Engineer: The target is a protein adenylyltransferase from Methanobrevibacter, and the binder is a nanobody.

Target sequence: MNRKEIAIDFANSLNHPEIEKIILFGSVARGDDTEDSDIDVIIFVANERDEFKINDDVYTKVMDIVCNNMEYISAKIININHYNKYKHNAFYSNVDKEGVILA

Starting nanobody: QVQLVESGGGSVQAGGSLRLSCAASGSISGIMIMGWYRQAPGKQRELVAAITPGGETNYADFVKGRFTISRDNAKNTVYLQMNSLKPEDTAVYYCKAFELDPGGRLVPGSYWGQGTQVTVSS

How does the starting design sit?

Analyst: The structures and outcomes here are computed by a structural model, so they are plausible but unconfirmed by measurement. Numbering runs sequentially along each chain, without an antibody scheme.

The nanobody gathers around the target's Met70, in a loop just past a helix, using its own Tyr37, Leu47, Ala50, Lys96 and Phe98. Tyr37 and Lys96 also hydrogen-bond to that methionine's backbone. CDR3 covers the target's helical Tyr59, Met63 and Val66 and reaches Tyr72, while CDR1 and CDR2 meet the helix end around Cys67. Framework residues Arg45 and Trp112 rest against a separate target loop at Glu35.

Engineer: What does M34Y/R105I do, in CDR1 and CDR3?

Analyst: The predicted effect is positive, and this variant becomes the current lead. Binder residue 34 only grazes the target's Met70 either way, and Ile105 has less contact with target Tyr59 than arginine had. The binder's Ile33 also loosens from target Val66 and Cys67, so the contacts don't explain the gain.

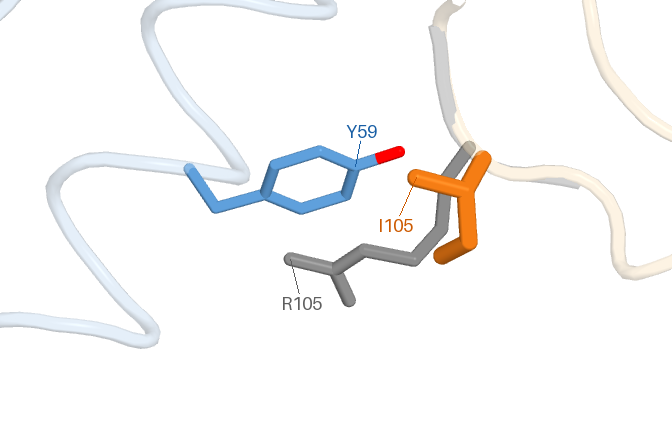
R105I beside target Tyr59, with the old side chain gray, the new one orange and target residues blue. The close-ups each come from a single predicted structure, whose polar contacts are dashed; only those that persist from model to model count as bonds in the text.

Engineer: And Y34M/L106S, made on that lead?

Analyst: Its predicted effect is strongly negative. In the lead, Leu106 lies against the target's Met63, Val66 and Tyr72, whereas the variant has no reliable placement. A small polar serine may leave that hydrophobic patch uncovered in this setting, though residue 34 changes too.

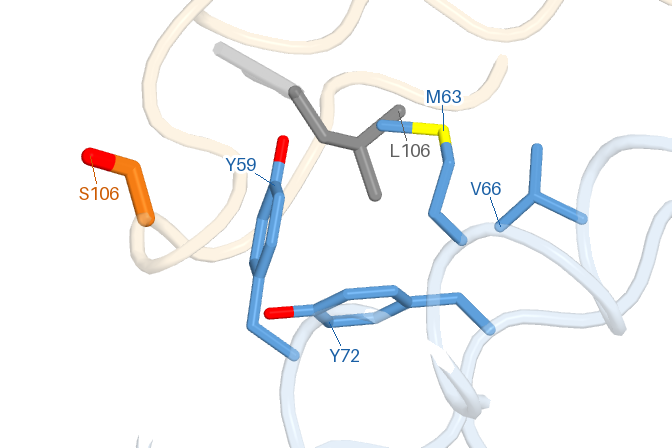
L106S laid onto the earlier pose, near target Met63, Val66 and Tyr72.

Engineer: How about two aromatics, I33Y/I105W?

Analyst: The prediction is a large negative effect. The lead's Ile33 lightly touches the target's helix and Met70, and its Ile105 brushes target Tyr59. The larger rings may not fit there, but the variant's position is too uncertain to tell.

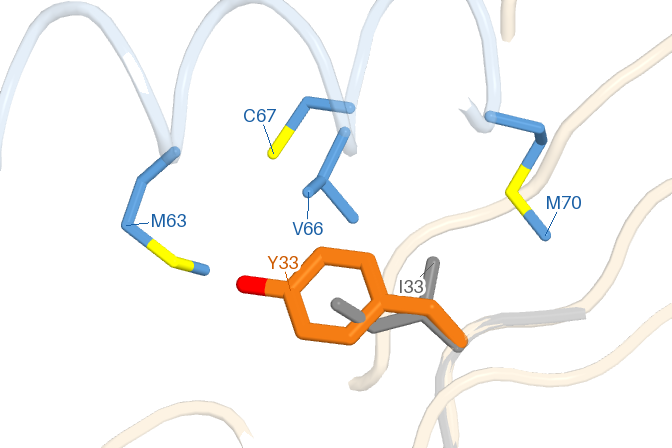
I33Y with target Met63, Val66, Cys67 and Met70.

Engineer: What comes of Y34F/G35D/I105F/L106M?

Analyst: A strongly negative predicted effect, with no dependable pose. Binder Gly35 sits at the edge of the target's Met70, so aspartate could put a charge in hydrophobic surroundings. The well-packed Leu106 of CDR3 is also replaced, and the four changes can't be separated.

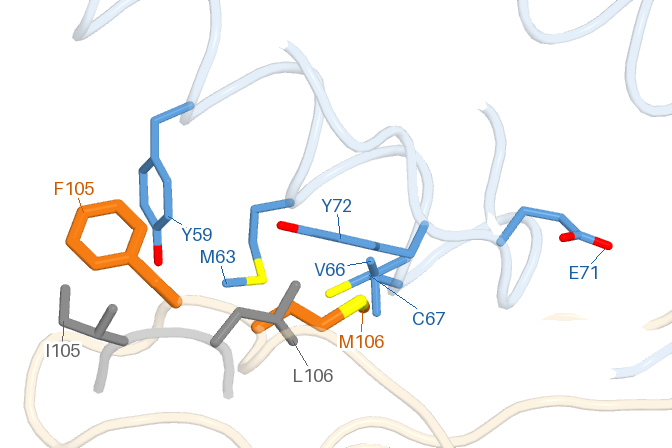
L106M and I105F overlaid on the earlier pose, by target Tyr59, Met63, Val66 and Tyr72.

Engineer: How does I33L/Y34F/A97S/L100D fare?

Analyst: The effect is predicted to be very negative. Three of these binder positions have only glancing contact in the lead, but Leu100 rests on the target's Met63. Aspartate would be a poor partner for that nonpolar side chain, although no trustworthy pose emerges to show it.

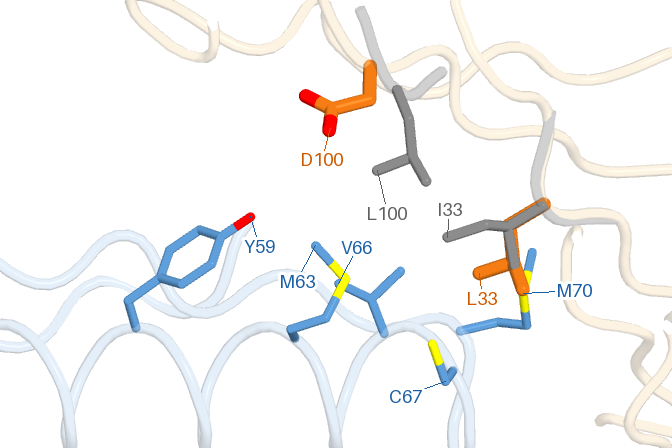
I33L and L100D on the earlier pose, with target Met63, Val66, Cys67 and Met70.

Engineer: What about I33R/Y34S/K96Y/P108F?

Analyst: That has a large negative predicted effect, and the placement becomes uncertain. The lead's Lys96 lies along target Met70 and hydrogen-bonds to its backbone. A rigid tyrosine probably can't copy that arrangement, which is one possible cause among several.

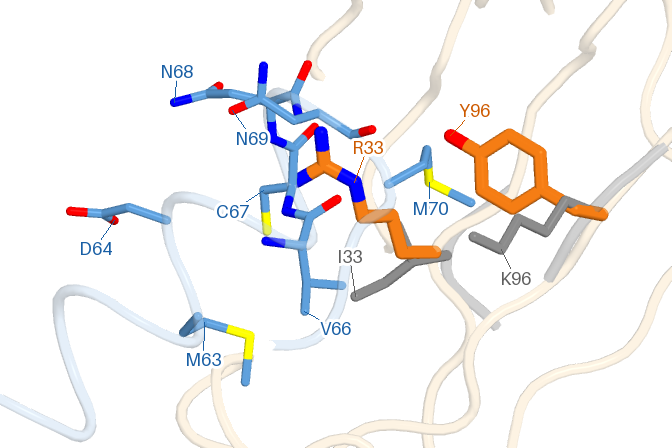
I33R and K96Y placed on the earlier pose, near target Met63, Cys67 and Met70.

Engineer: And Y34K/G35K/F98V/L106I?

Analyst: Again the predicted effect is strongly negative. The lead's Phe98 spans target Val66, Met70, Glu71 and Tyr72, which valine is probably too short to do, and the new lysines bring charge near Met70. With no settled pose, both explanations are inferences.

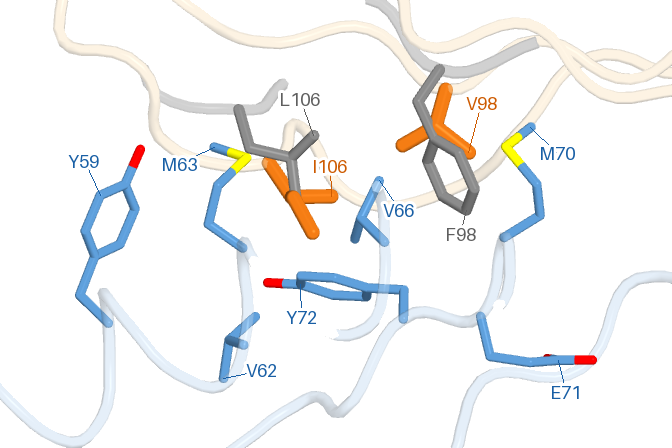
L106I and F98V superimposed on the earlier pose, with target Met63, Val66, Met70 and Tyr72.

Engineer: What happens with Y34S/A50S/L100F/L106M, across all three CDRs?

Analyst: It comes out heavily negative in the prediction. The binder's Ser50 gains a hydrogen bond to the backbone of target Cys67, and its Phe100 reaches target Val66 as well as Met63. However, binder Met106 leaves the patch that leucine covered, and Gly104 loses its backbone hydrogen bond to target Tyr59. The new contacts apparently don't make up for loosening that stretch of CDR3.

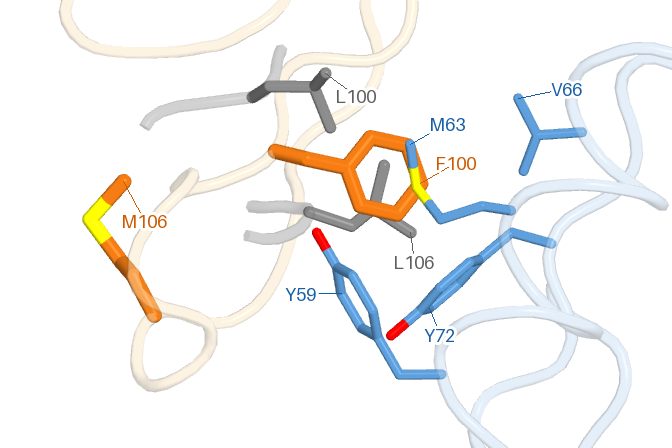
L106M and L100F, with the old binder laid onto the new pose, near target Tyr59, Met63, Val66 and Tyr72.

Engineer: How about A50H/T52Y/G104I/I105F?

Analyst: The predicted effect is sharply negative, with no credible pose. In the lead's CDR2, Ala50 and Thr52 fit against target Met70 and Cys67 respectively, while the backbone of its Gly104 bonds to target Tyr59. Every replacement is larger, so crowding is a reasonable guess.

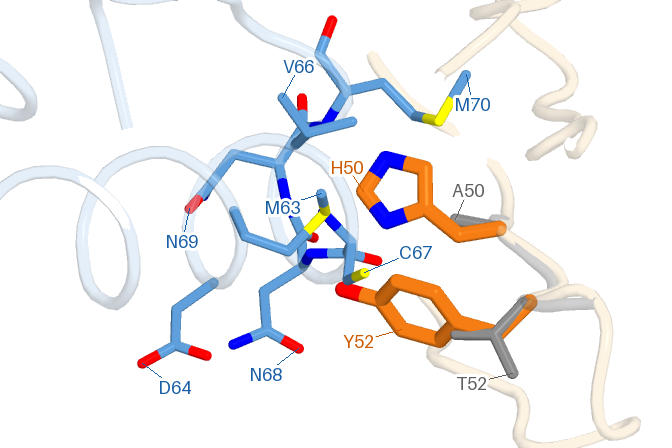
A50H and T52Y laid onto the earlier pose, beside target Cys67, Asn68, Asn69 and Met70.

Engineer: What does Y34V/L100Q give?

Analyst: A negative predicted effect. Gln100 still lies on the target's Met63, Val34 still skims its Met70, and binder Ile33 regains contact with target Val66 and Cys67. A polar amide may suit methionine less well than leucine does, but losing the binder's Tyr34 could also matter.

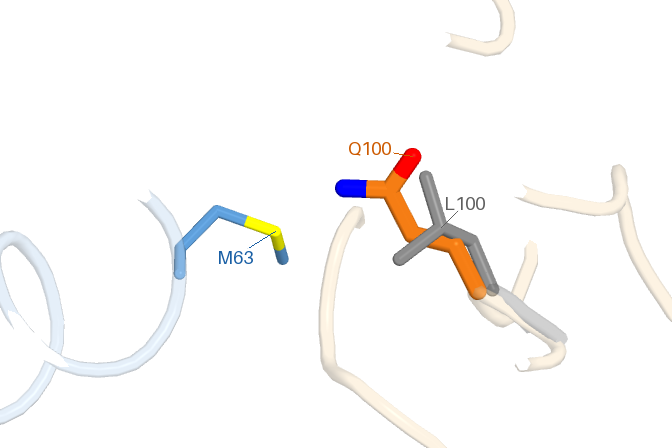
L100Q next to target Met63.

Engineer: And F98V/I105R, both in CDR3?

Analyst: Here the predicted effect is strongly negative. Val98 keeps the target's Val66 but loses Met70, Glu71 and Tyr72. The restored Arg105 rests on target Tyr59, and binder Ile33 settles against Met70. The lost coverage at 98 seems the likelier cause, though it isn't isolated.

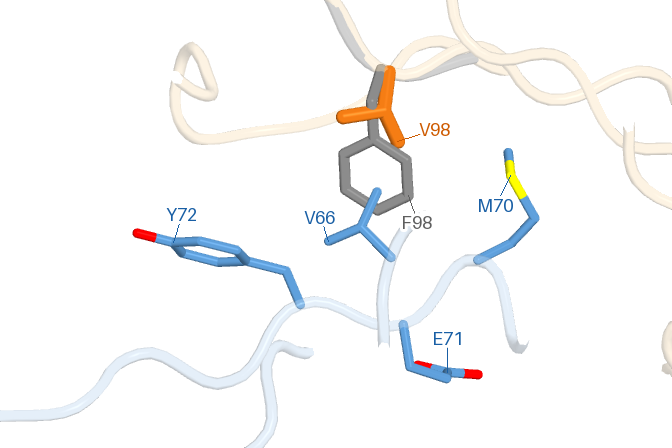
F98V with target Val66, Met70, Glu71 and Tyr72.

Engineer: What about N58S/K96P, in CDR2 and CDR3?

Analyst: The pair has a large negative predicted effect and leaves the pose unresolved. The lead's Asn58 hardly meets target Asn68, so suspicion falls on Lys96. Proline can't supply its side-chain hydrogen bond to target Met70 and may distort the base of CDR3.

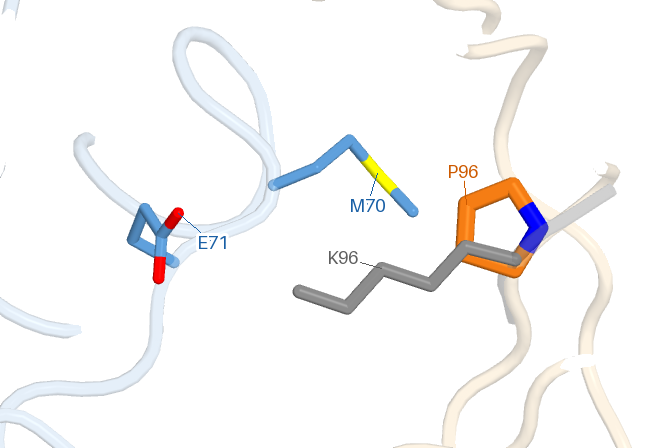
K96P overlaid on the earlier pose, near target Met70 and Glu71.

Engineer: How does G35P/L100K turn out?

Analyst: Strongly negative, by prediction, and without a reliable placement. Proline may strain the binder's backbone where glycine sat near target Met70, while lysine brings a charge to where leucine met target Met63. Either could be responsible.

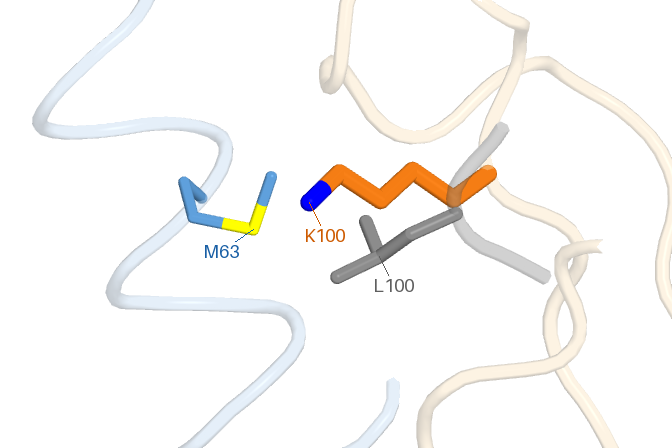
L100K on the earlier pose, beside target Met63.

Engineer: What happens with F98L/I105R/L106S/P108K, all in CDR3?

Analyst: The predicted effect is positive, making this the current lead, with Tyr34 carried along. Leu98 keeps only target Met70 of phenylalanine's partners, and Ser106 keeps only target Tyr72. Arg105 lies on the target's Tyr59 and forms a salt bridge with its Asp56, while Lys108 makes no lasting contact.

Elsewhere, binder Val107 now covers target Val66 and Tyr72, and binder Ile33 meets Met70, although the hydrogen bonds from Tyr37 to target Met70 and from Gly104 to target Tyr59 disappear. CDR3 seems to repack, with Val107 taking over part of Leu106's role. That may explain why Ser106 and Arg105 do well here after appearing in losing variants, but no single change can take the credit.

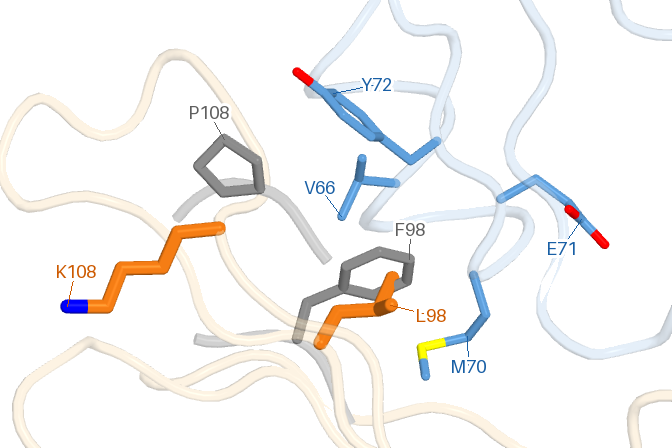
F98L and P108K with target Val66, Met70, Glu71 and Tyr72.

Engineer: From that lead, what does I33T/L98Y do?

Analyst: Its predicted effect is very negative. Tyr98 spreads over the target's Val66, Met70, Glu71 and Tyr72 and hydrogen-bonds to the backbone there, and binder Tyr37 regains its bond to Met70. Yet Thr33 only brushes that methionine, and binder Ser106 loses target Tyr72. The contacts don't readily explain so large a drop.

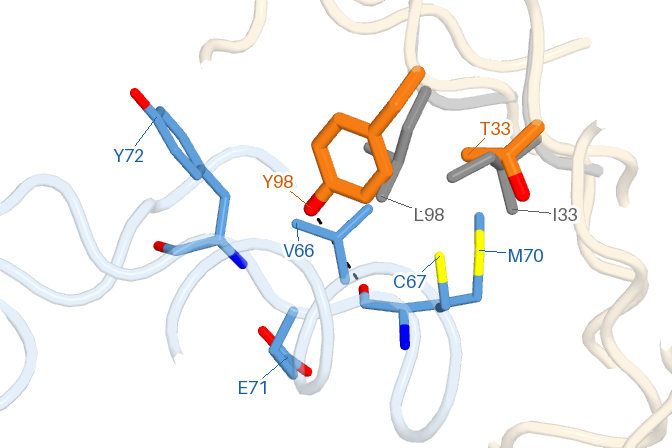
L98Y and I33T near target Val66, Cys67, Met70 and Tyr72.

Engineer: And G35L/K96D/L98W/S106I?

Analyst: A large negative effect is predicted, with no dependable pose. The lead's Gly35, Lys96 and Leu98 all border target Met70, and its Ser106 touches target Tyr72. Added bulk may crowd the methionine, and aspartate can't donate lysine's hydrogen bond.

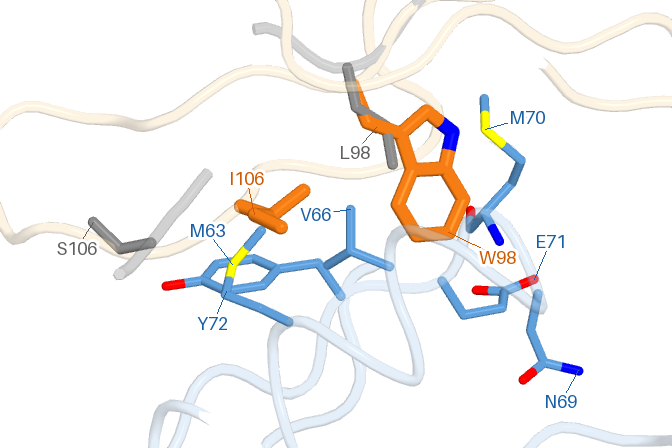
L98W and S106I laid onto the earlier pose, with target Val66, Met70 and Tyr72.

Engineer: How about L98M/L100F?

Analyst: The prediction is strongly negative. Both new side chains reach the target's Val66 while keeping their old partners, and Met98 adds target Tyr72. Further along CDR3, however, Arg105, Ser106 and Val107 lose their packing against target Tyr59, Tyr72 and Val66 respectively. The new residues may be displacing their own neighbours.

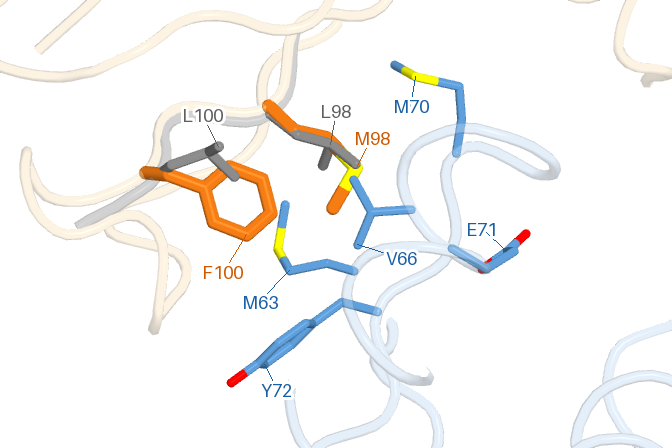
L98M and L100F beside target Met63, Val66, Met70 and Tyr72.

Engineer: What comes of T52A/L98I/R105G/S106I?

Analyst: The predicted effect is negative. Ala52 still meets target Cys67, and Ile98 touches target Val66 as well as Met70. Gly105 gives up the salt bridge to target Asp56 and the packing on Tyr59, Ile106 only grazes target Tyr72, and binder Val107 slips off target Val66. Losing the arginine plausibly contributes.

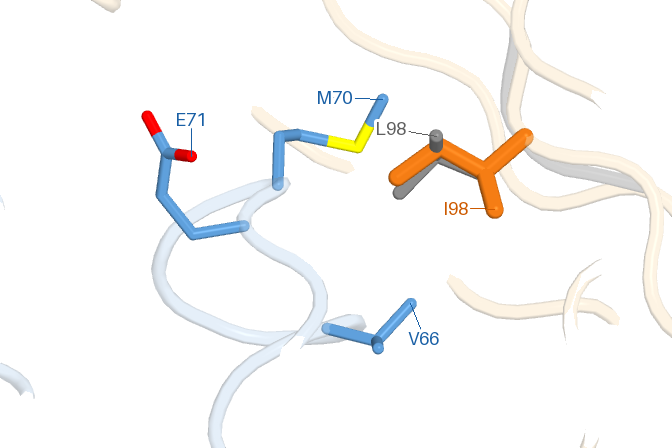
L98I with target Val66, Met70 and Glu71.

Engineer: How does K96F/L98S/L100D/V107F fare, all within CDR3?

Analyst: It has a strongly negative predicted effect, and its placement is uncertain. In the lead, Lys96 and Leu98 hold the target's Met70, Leu100 rests on its Met63, and Val107 covers its Val66 and Tyr72. Serine and aspartate probably suit that nonpolar surface poorly, while phenylalanine can't make lysine's hydrogen bond and may be too bulky at 107.

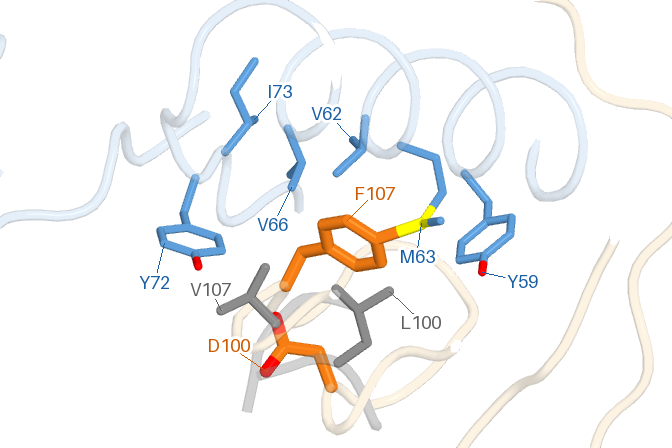
V107F and L100D near target Tyr59, Met63, Val66 and Tyr72.

Engineer: Which design is best overall?

Analyst: The one carrying M34Y/F98L/L106S/P108K relative to the start, with residue 105 back to arginine. The net predicted effect is positive, and its modelled interface is moderately confident.

Final sequence: QVQLVESGGGSVQAGGSLRLSCAASGSISGIMIYGWYRQAPGKQRELVAAITPGGETNYADFVKGRFTISRDNAKNTVYLQMNSLKPEDTAVYYCKALELDPGGRSVKGSYWGQGTQVTVSS

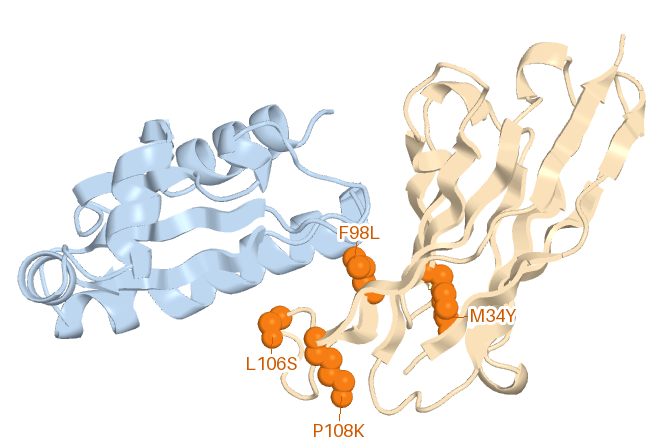
The whole final complex, with the target pale blue, the binder pale orange and side chains that differ from the start as orange spheres.

Engineer: So what does this target want from a binder?

Analyst: The predictions favor a snug, largely hydrophobic enclosure for the target's Met70, built from binder Ile33, Tyr37, Leu47, Ala50 and Leu98, with Lys96 donating a hydrogen bond to the methionine's backbone. Along the helix, they favor medium-sized aliphatic side chains, with Leu100 on target Met63 and Val107 between target Val66 and Tyr72. In that arrangement, Arg105 suits the target's Asp56 and Tyr59, and a small Ser106 suffices against its Tyr72. Binder Thr52 covers target Cys67, and framework Arg45 and Trp112 hold target Glu35.

They disfavor variants that replace the binder's Lys96 or Gly35, put polar or aromatic residues at 100, or enlarge 50 and 52. At binder position 98, only phenylalanine and leucine appear in leads, each with its own CDR3 arrangement. Because the changes always come in groups, these preferences are inferences. Judge CDR3 as a unit, since extra contacts at one position often come with losses further along the loop.